The target was a bacterial cyclopentanol dehydrogenase: MGLEQDVAIAARWDEIVVEAEQRFGRLDILVNNAGVLILKPVEETTEEEWDLIFRINAKGVFLGTKAAAPALVRSGGGSIVNISSIYGIVGAPSAAAYEASKGAVRLLTKASAVDLAKYGIRVNSVHPGVIATPMTTGLLATPESTKAVLSTTILDRPGQPEEVSNVVLFLASDEASFVTGAEYVVDGGYTAQ

The starting antibody Fv, numbered sequentially along each chain, was: VH: QVQLVQSGAEVKKPGASVKVSCKASGYTFTRYYIHWVRQAPGQGLEWMGYIRGKDHWTKYHQNFKDRVTMTRDTSISTAYMELSRLRSDDTAVYYCARPDYYTSGRAFFAYWGQGTTVTVSS VL: DIVMSQSPSSLSASVGDRVTITCKSSQSIYDYLFKKNGLAWYQQKPGKSPKLLIYWASTRASGVPDRFSGSGSGTDFTLTISSLQPEDFATYYCQQTLDGVTFGQGTKLEIK

Here is the predicted structure of the unmutated complex.
């Protein structure tokens, strides 16, 4: 079920959770995947751009987690998967606010895992590297630009969206029953060296 | 109709172990927790811990943590509580109970087994 | 552990009486996730399993007569039986479920 929402609005999150429980009878899994990217160095990033990125990328994850927690508890526990980035782990030029926001998601995941463990809820983050999406089409348009964007990616190609979603599926499933507070890097080796 | 049917009474010597079973019916076993509560003769209720039906997620009260093991077999919808290194003060009725997490979200025990009397004597 | 203290330990009453049983927790049992107090009341007759009467401090379980009511918040809770019936002579337990599970020591209600 797909529902339109602004992740920065707490009341809208409450509506989405109620709708999901009414339609499916339970809520077992939350994936926090909304995000925006602004490519600017730290000294050129406006306060308005900073606030926008944090509202969507960080506050949205917090609000989603908070709104879903009662429903996950009523289902006897569950799984939360937060989509961060390799740039929530390492830095790169001209994306300071984005990187800071994804770093916030990284640590919020660990804090949420600690706080929600008593309810049988696992909370993990996924850190994609360079993934072939509509957002990256321009960056991957030529062999030279593709090589620059891939940087230290050991597998020497962009990942596909399904290569990320397979990890999300594992973390969401009961097969990951002992996995919580973890960072799952899906980057073709970008951050390994 | 939800039912929890426990194994029969046991007489044990100090130092032995006991394993009590709780067979569930009338609901989807993997969707609910099973808790264990005991009651010594003439005494109140003492919570021992729980196991989640779908996996091995357990929590034990600190008084039992080193001696209790809770397991389940989903193929026969049965939960088990094993208490080792028995002492005379472990003589009690042992209950399994199912909370209704889907409606309340907490351990409010709407359904109880009939109880299993365990007597520990030398 | 959150300690649950019941008062009185026992009481004698006649059919038709109104009785109250109190339960006090060593700390607040207000659940901020569900915005309710994590308290239940149980009735237990000799040789029988406990029966859930009240949950979330004031909500009657299915099939429980209207004469049973629960009230209170924070640390102080009360079970009230408005007009005792012969079948109400039993032992009553309160229970918290905010942090693990603990029960009060019980209140035995006897016929006078």
């Amino acid at each position: 079920m797909g529902l339109e929402q602004d992740v920065a609005i707490a009341a809208r999150w409450d509506e989405i959770v109620v709708e999901a429980e009414q339609r499916f009878g339970r809520l077992d899994i939350l994936v926090n995947n909304a995000g925006v990217l602004i490519l600017k160095p730290v000294e050129e990033t406006t306060e308005e751009e900073w606030d926008l990125i944090f509202r969507i990328n960080a506050k949205g994850v917090f609000l989603g987690t908070k709104a879903a927690a009662p429903a996950l508890v009523r289902s006897g526990g569950g799984s939360i998967v937060n989509i961060s980035s390799i740039y929530g782990i390492v830095g790169a030029p001209s994306a300071a606010a984005y990187e800071a926001s994804k770093g916030a998601v990284r640590l919020l995941t660990k804090a949420s895992a600690v706080d929600l463990a008593k309810y049988g809820i696992r909370v993990n983050s996924v850190h994609p590297g360079v993934i072939a999406t509509p957002m990256t089409t321009g960056l991957l348009a030529t062999p030279e630009s593709t090589k620059a964007v891939l940087s230290t990616t050991i597998l020497d190609r962009p990942g596909q969206p399904e290569e990320v979603s397979n990890v999300v599926l594992f973390l969401a499933s009961d097969e990951a029953s002992f996995v919580t507070g973890a960072e799952y890097v899906v980057d073709g080796g970008y951050t390994a060296q | 109709q939800v039912q929890l049917v426990q194994s029969g009474a046991e007489v044990k010597k100090p130092g032995a172990s006991v394993k009590v079973s709780c067979k569930a019916s009338g609901y989807t076993f993997t969707r609910y927790y099973i808790h264990w509560v005991r009651q010594a003769p003439g005494q109140g209720l003492e919570w021992m811990g729980y196991i989640r039906g779908k996996d091995h997620w357990t929590k034990y009260h600190q008084n039992f943590k080193d001696r209790v093991t809770m397991t389940r077999d989903t193929s026969i919808s049965t939960a088990y509580m094993e208490l080792s290194r028995l002492r005379s003060d472990d003589t009690a009725v042992y209950y399994c109970a199912r909370p209704d997490y889907y409606t309340s979200g907490r351990a409010f025990f709407a359904y109880w087994g009939q109880g299993t009397t365990v007597t520990v004597s030398s | 552990d959150i300690v649950m203290s019941q008062s009185p330990s026992s009481l004698s009453a006649s059919v038709g009486d109104r009785v109250t049983i109190t339960c006090k927790s060593s700390q607040s049992i207000y659940d901020y996730l569900f915005k309710k107090n994590g308290l239940a009341w149980y009735q237990q007759k000799p040789g029988k399993s406990p029966k859930l009467l009240i949950y979330w401090a004031s909500t009657r379980a299915s099939g429980v007569p209207d004469r049973f009511s629960g009230s209170g918040s924070g640390t102080d809770f009360t079970l009230t039986i408005s007009s005792l019936q012969p079948e109400d002579f039993a032992t009553y337990y309160c229970q918290q479920t905010l942090d693990g599970v603990t029960f009060g020591q019980g209140t035995k209600l006897e016929i006078k």

All structures and binding effects were computed with a model, and none was measured.

The first mutant combined heavy-chain R52T and W57L in CDR-H2 and was far inferior by the score. In the parent, R52 had hydrogen-bonded to the backbone of target G76 and G120, while W57 lay against G120. The shorter replacements probably could not reach this exposed backbone, and the mutant could not be placed reliably on the target.

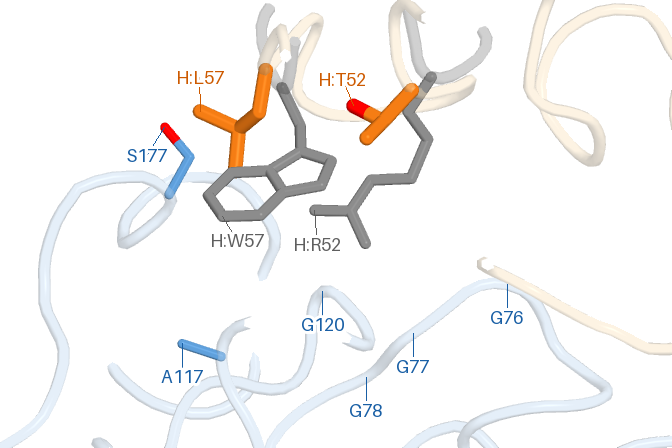
Heavy-chain R52T and W57L are laid onto the parent's pose near target G76 and G120, with old side chains gray, new ones orange and target residues blue. In every panel, a dashed line is a polar contact in that particular model; a bond that most other predictions lack is treated as absent in the text.

With heavy-chain R52W and the CDR-H3 swap Y101F, predicted affinity decreased sharply, and the binding geometry became uncertain. Y101 had only grazed target V73 and R74, making position 52 the likelier cause: tryptophan is large but cannot reproduce arginine's array of hydrogen-bond donors.

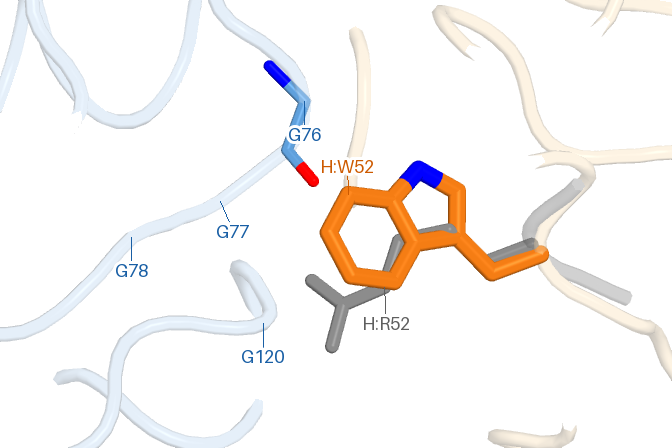
Heavy-chain R52W is shown beside target G76, G77, G78 and G120.

Heavy-chain R31Y in CDR-H1 and light-chain L98E in CDR-L3 made the modelled interaction stronger. Tyrosine rested against target R26, where arginine had brought two positive charges together. Glutamate formed a salt bridge with target K118, where leucine had lacked a steady partner. Heavy-chain W57 also gained contact with target A117 and R122, although heavy-chain D55 approached the like-charged target D174. Either swap could have helped by improving the charge match, and both were carried forward.

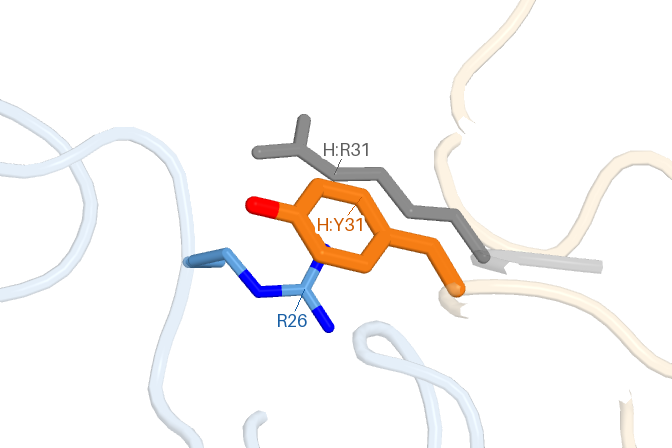
Heavy-chain R31Y is shown next to target R26.

Pairing heavy-chain Y31D with R106P in CDR-H3 greatly decreased predicted affinity. D31 made a salt bridge with target R26, but proline gave up R106's contact with target Y119, and heavy-chain R52 no longer nestled against target G120. These losses, perhaps with distortion of the loop by proline, apparently outweighed the new charge pair.

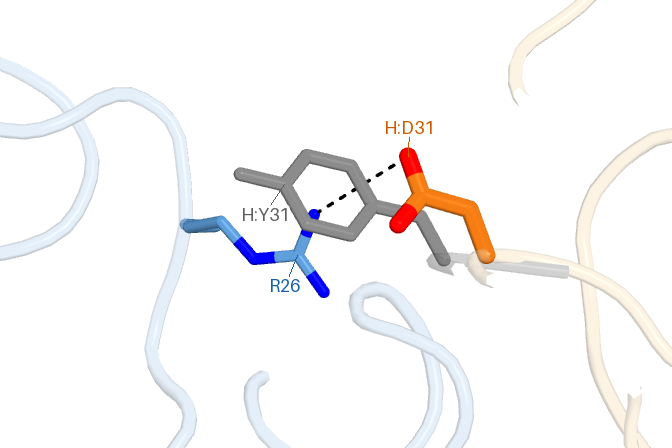
Heavy-chain Y31D appears with target R26.

The mutant carrying heavy-chain Y31F and Y33A was much inferior to the parent by the score. The two CDR-H1 rings had leaned on target R26 and G76, respectively. No dependable complex emerged, but since phenylalanine preserved one ring, removal of the other at position 33 seemed the greater loss.

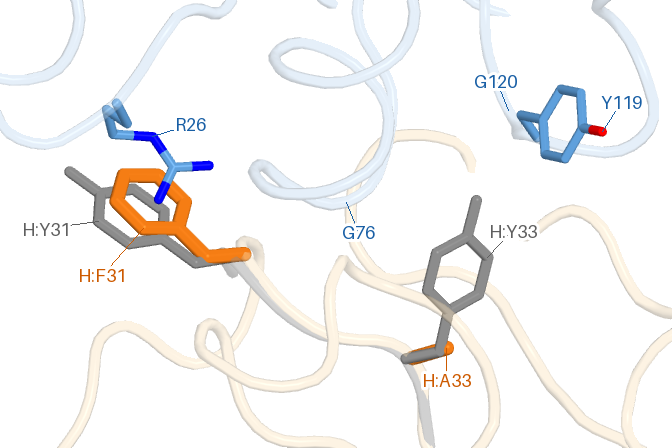
Heavy-chain Y31F and Y33A are drawn near target R26 and G76.

In CDR-L1, light-chain L33H and F34M made the modelled interaction far weaker. L33 had touched target A69, P70 and Y119, while F34 covered target P70 and V73. The new contacts could not be established, but polar histidine and flexible methionine plausibly fitted this largely nonpolar, helical patch less well.

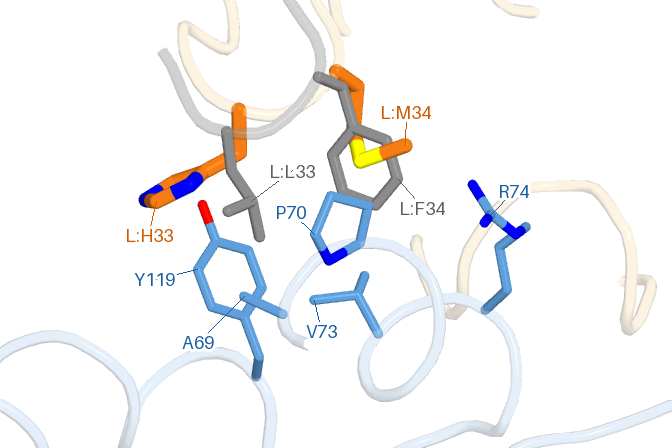
Light-chain L33H and F34M are shown with target A69, P70, V73 and Y119.

Predicted affinity decreased steeply with heavy-chain R106W and light-chain L33M. Both original residues had met target Y119, with L33 also reaching A69 and P70. Changing two shapes around one tyrosine may have spoiled the fit, though the mutant's position was too uncertain to tell.

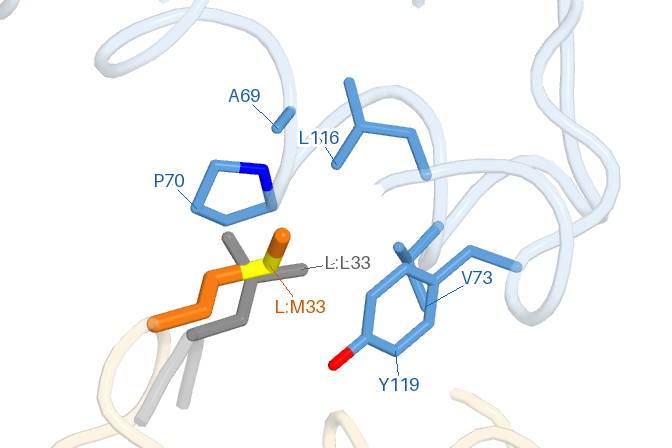
Light-chain L33M is drawn among target A69, P70, V73 and Y119.

Heavy-chain R52G with Y102N gave a mutant that was far inferior by the score, and its placement was unreliable. Y102, in CDR-H3, had no steady target contact in this parent. Suspicion therefore fell on glycine, which removed the side chain that hydrogen-bonded to target G76 and G120.

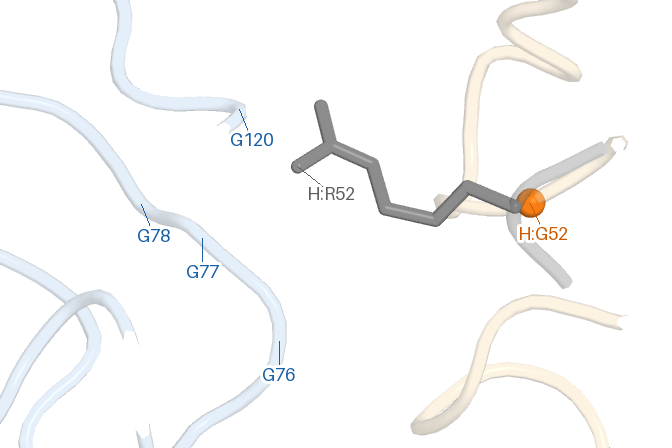
Heavy-chain R52G is laid onto the parent's pose beside target G76 and G120.

Heavy-chain T58I in CDR-H2 and Y101D in CDR-H3 increased predicted affinity. Neither residue at position 58 held a steady target contact, and D101 only brushed target R74, against which the tyrosine had rested. Light-chain D31 gained contact with target Y119, but the contacts did not clearly explain the gain. This mutant became the parent.

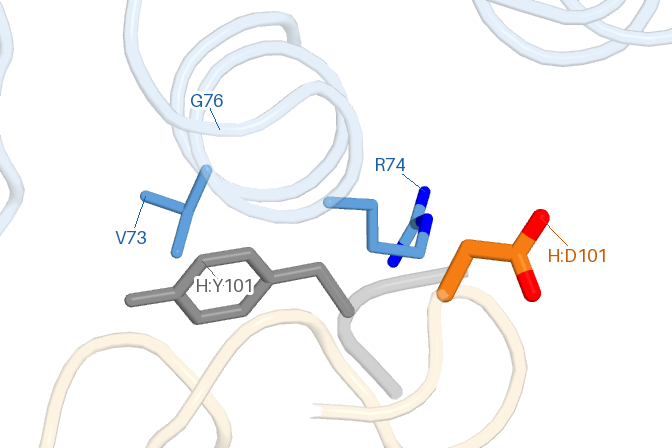
Heavy-chain Y101D appears near target V73, R74 and G76.

The modelled interaction became much weaker with light-chain D31L and F34Y in CDR-L1. D31 had hydrogen-bonded to target Y119, which leucine's side chain cannot do. Tyrosine added a hydroxyl to the ring that had covered the nonpolar target P70 and V73. Either could have been costly, and no trustworthy arrangement was found.

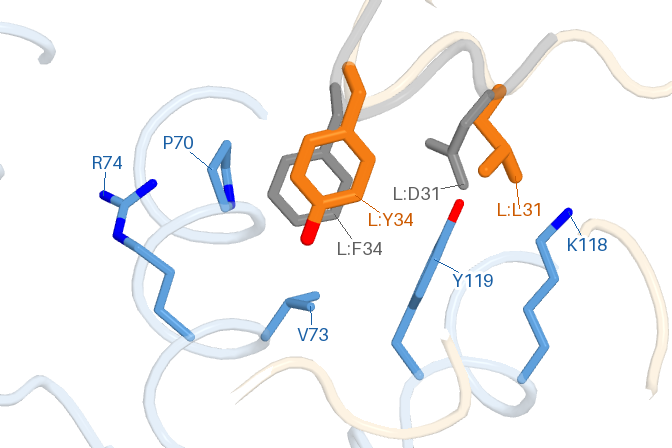
Light-chain D31L and F34Y are shown with target P70, V73 and Y119.

Combining light-chain L33F and E98L decreased predicted affinity by a large margin. Leucine could not keep the salt bridge to target K118, and phenylalanine may have crowded L33's place among target A69, P70 and Y119. How the mutant would sit remained unresolved.

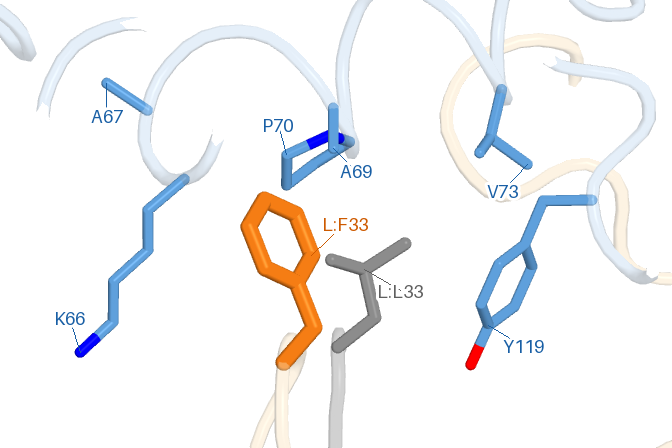
Light-chain L33F is laid onto the parent's pose near target A69, P70 and Y119.

The heavy-chain Y31D and G105Q mutant was inferior by the score. D31 again exchanged a ring contact with target R26 for a salt bridge, while Q105 in CDR-H3 merely skimmed target V73 and R74. Heavy-chain Y33 gained a hydrogen bond to the backbone of target G76. Together, the two Y31D mutants suggested that R26 was better served by an aromatic face than by an opposite charge, though neither isolated the swap.

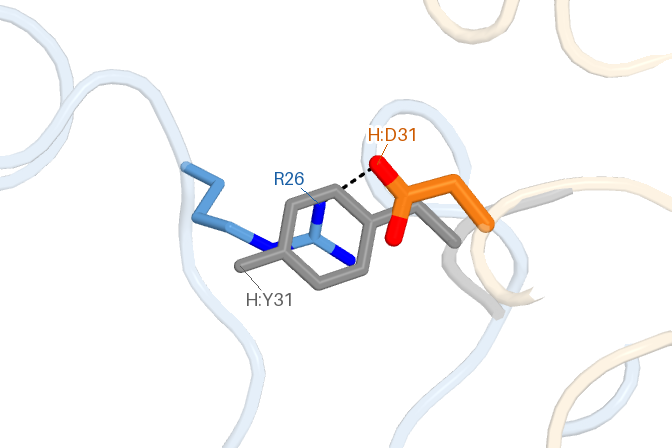
Heavy-chain Y31D is drawn beside target R26.

With heavy-chain K54R and R106A, the modelled interaction got weaker. In CDR-H2, R54 kept lysine's salt bridge to target D174 and added hydrogen bonds to the backbone of target G76 and G77, but it neared the positive target R26. Alanine lost R106's contact with target Y119. That loss, the repulsion, or both probably outweighed the added bonds.

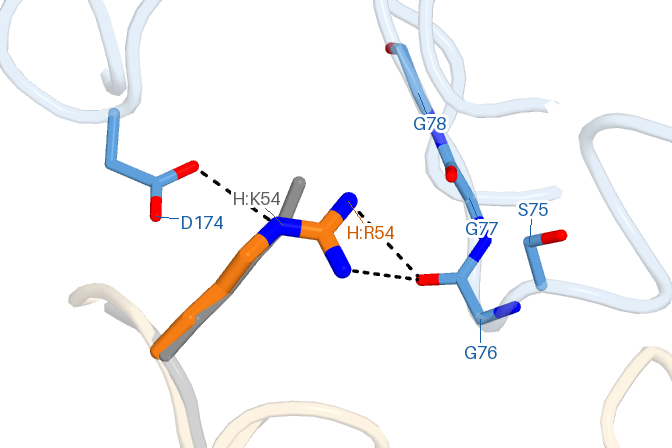
Heavy-chain K54R is shown with target G76, G77 and D174.

A large decrease in predicted affinity followed heavy-chain Y31E and R52L. The swaps removed both the ring beside target R26 and the hydrogen-bond donors for target G76 and G120, leaving no convincing complex. Leucine thus fared like threonine, tryptophan and glycine at position 52, suggesting a need for arginine, although each came with a second swap.

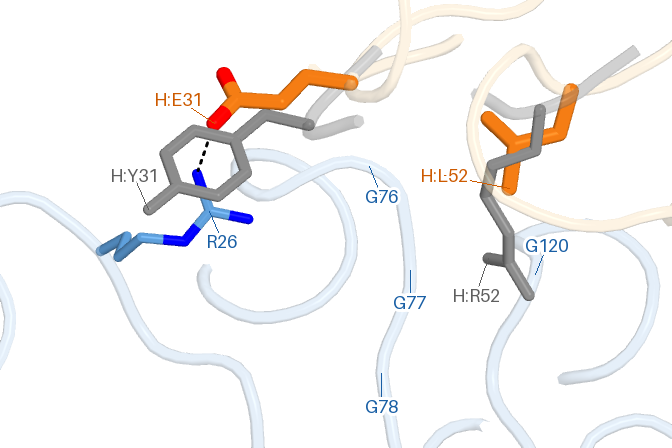
Heavy-chain Y31E and R52L appear near target R26, G76 and G120.

Heavy-chain Y31W with D101R was superior by the score. W31 kept an aromatic face against target R26. Where D101 had scarcely reached target R74, R101 formed a salt bridge with target E21, hydrogen-bonded to the backbone of G25 and R74, and lay along R26 and R74. Heavy-chain S104 gained a backbone-to-backbone hydrogen bond with target R74, and heavy-chain R106 met target V73. These gains apparently offset the like charges around R101, and both swaps were kept.

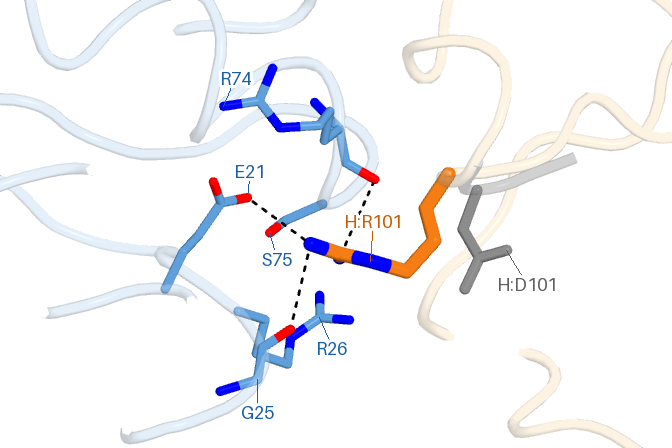
Heavy-chain D101R is drawn among target E21, G25, R26 and R74.

Light-chain D31M and E98W made the modelled interaction far weaker. Methionine lost the hydrogen bond to target Y119, and tryptophan lost the salt bridge to target K118 without finding another steady partner. Heavy-chain R101 also parted from target E21 and R26. New hydrogen bonds from heavy-chain Y33 and G105 to the target backbone evidently did not compensate.

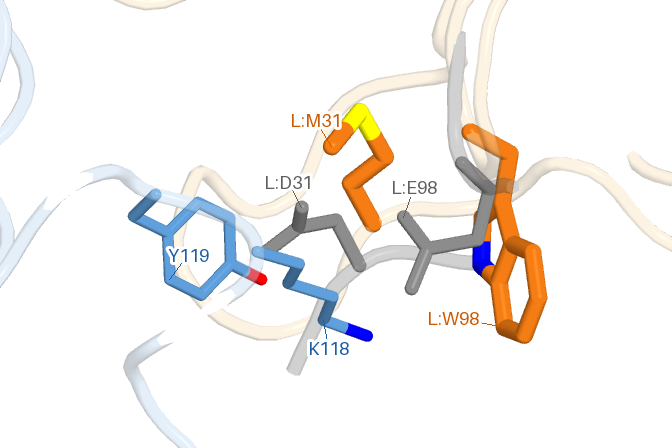
Light-chain D31M and E98W are shown beside target K118 and Y119.

The best design carried heavy-chain R31W, T58I and Y101R and light-chain L98E relative to the start. It was far superior to the start by the score, with a confidently predicted interface: VH: QVQLVQSGAEVKKPGASVKVSCKASGYTFTWYYIHWVRQAPGQGLEWMGYIRGKDHWIKYHQNFKDRVTMTRDTSISTAYMELSRLRSDDTAVYYCARPDRYTSGRAFFAYWGQGTTVTVSS VL: DIVMSQSPSSLSASVGDRVTITCKSSQSIYDYLFKKNGLAWYQQKPGKSPKLLIYWASTRASGVPDRFSGSGSGTDFTLTISSLQPEDFATYYCQQTEDGVTFGQGTKLEIK

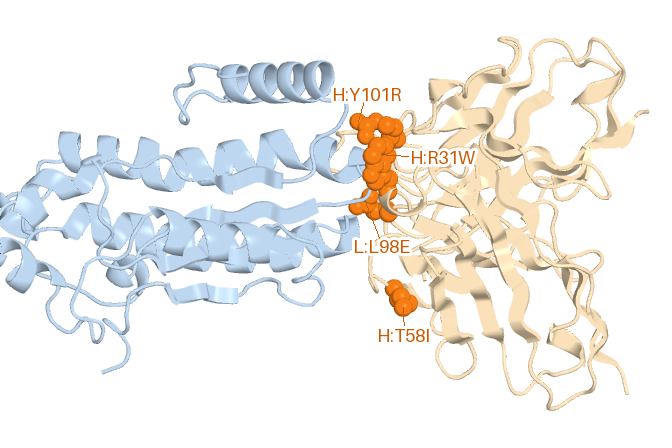
The whole final complex is shown with the target pale blue, the antibody pale orange and side chains that differ from the start as orange spheres.

Because swaps came in pairs, individual preferences remained inferences. On the heavy chain, the predictions favored an aromatic residue at 31 against target R26, arginine at 52 to bond with the backbone of target G76 and G120, and the rings of Y33 and W57 over those glycines. They also favored lysine at 54 for target D174, arginine at 101 for target E21 and nearby backbone, and arginine at 106 along target Y119. On the light chain, they favored nonpolar L33 and F34 around target P70, aspartate at 31 for target Y119, and glutamate at 98 for target K118. The changes to avoid were replacing heavy-chain R52 or R106, placing a charge at heavy-chain 31, reshaping the light-chain nonpolar pair, and exchanging either of those light-chain acids for a hydrophobic residue.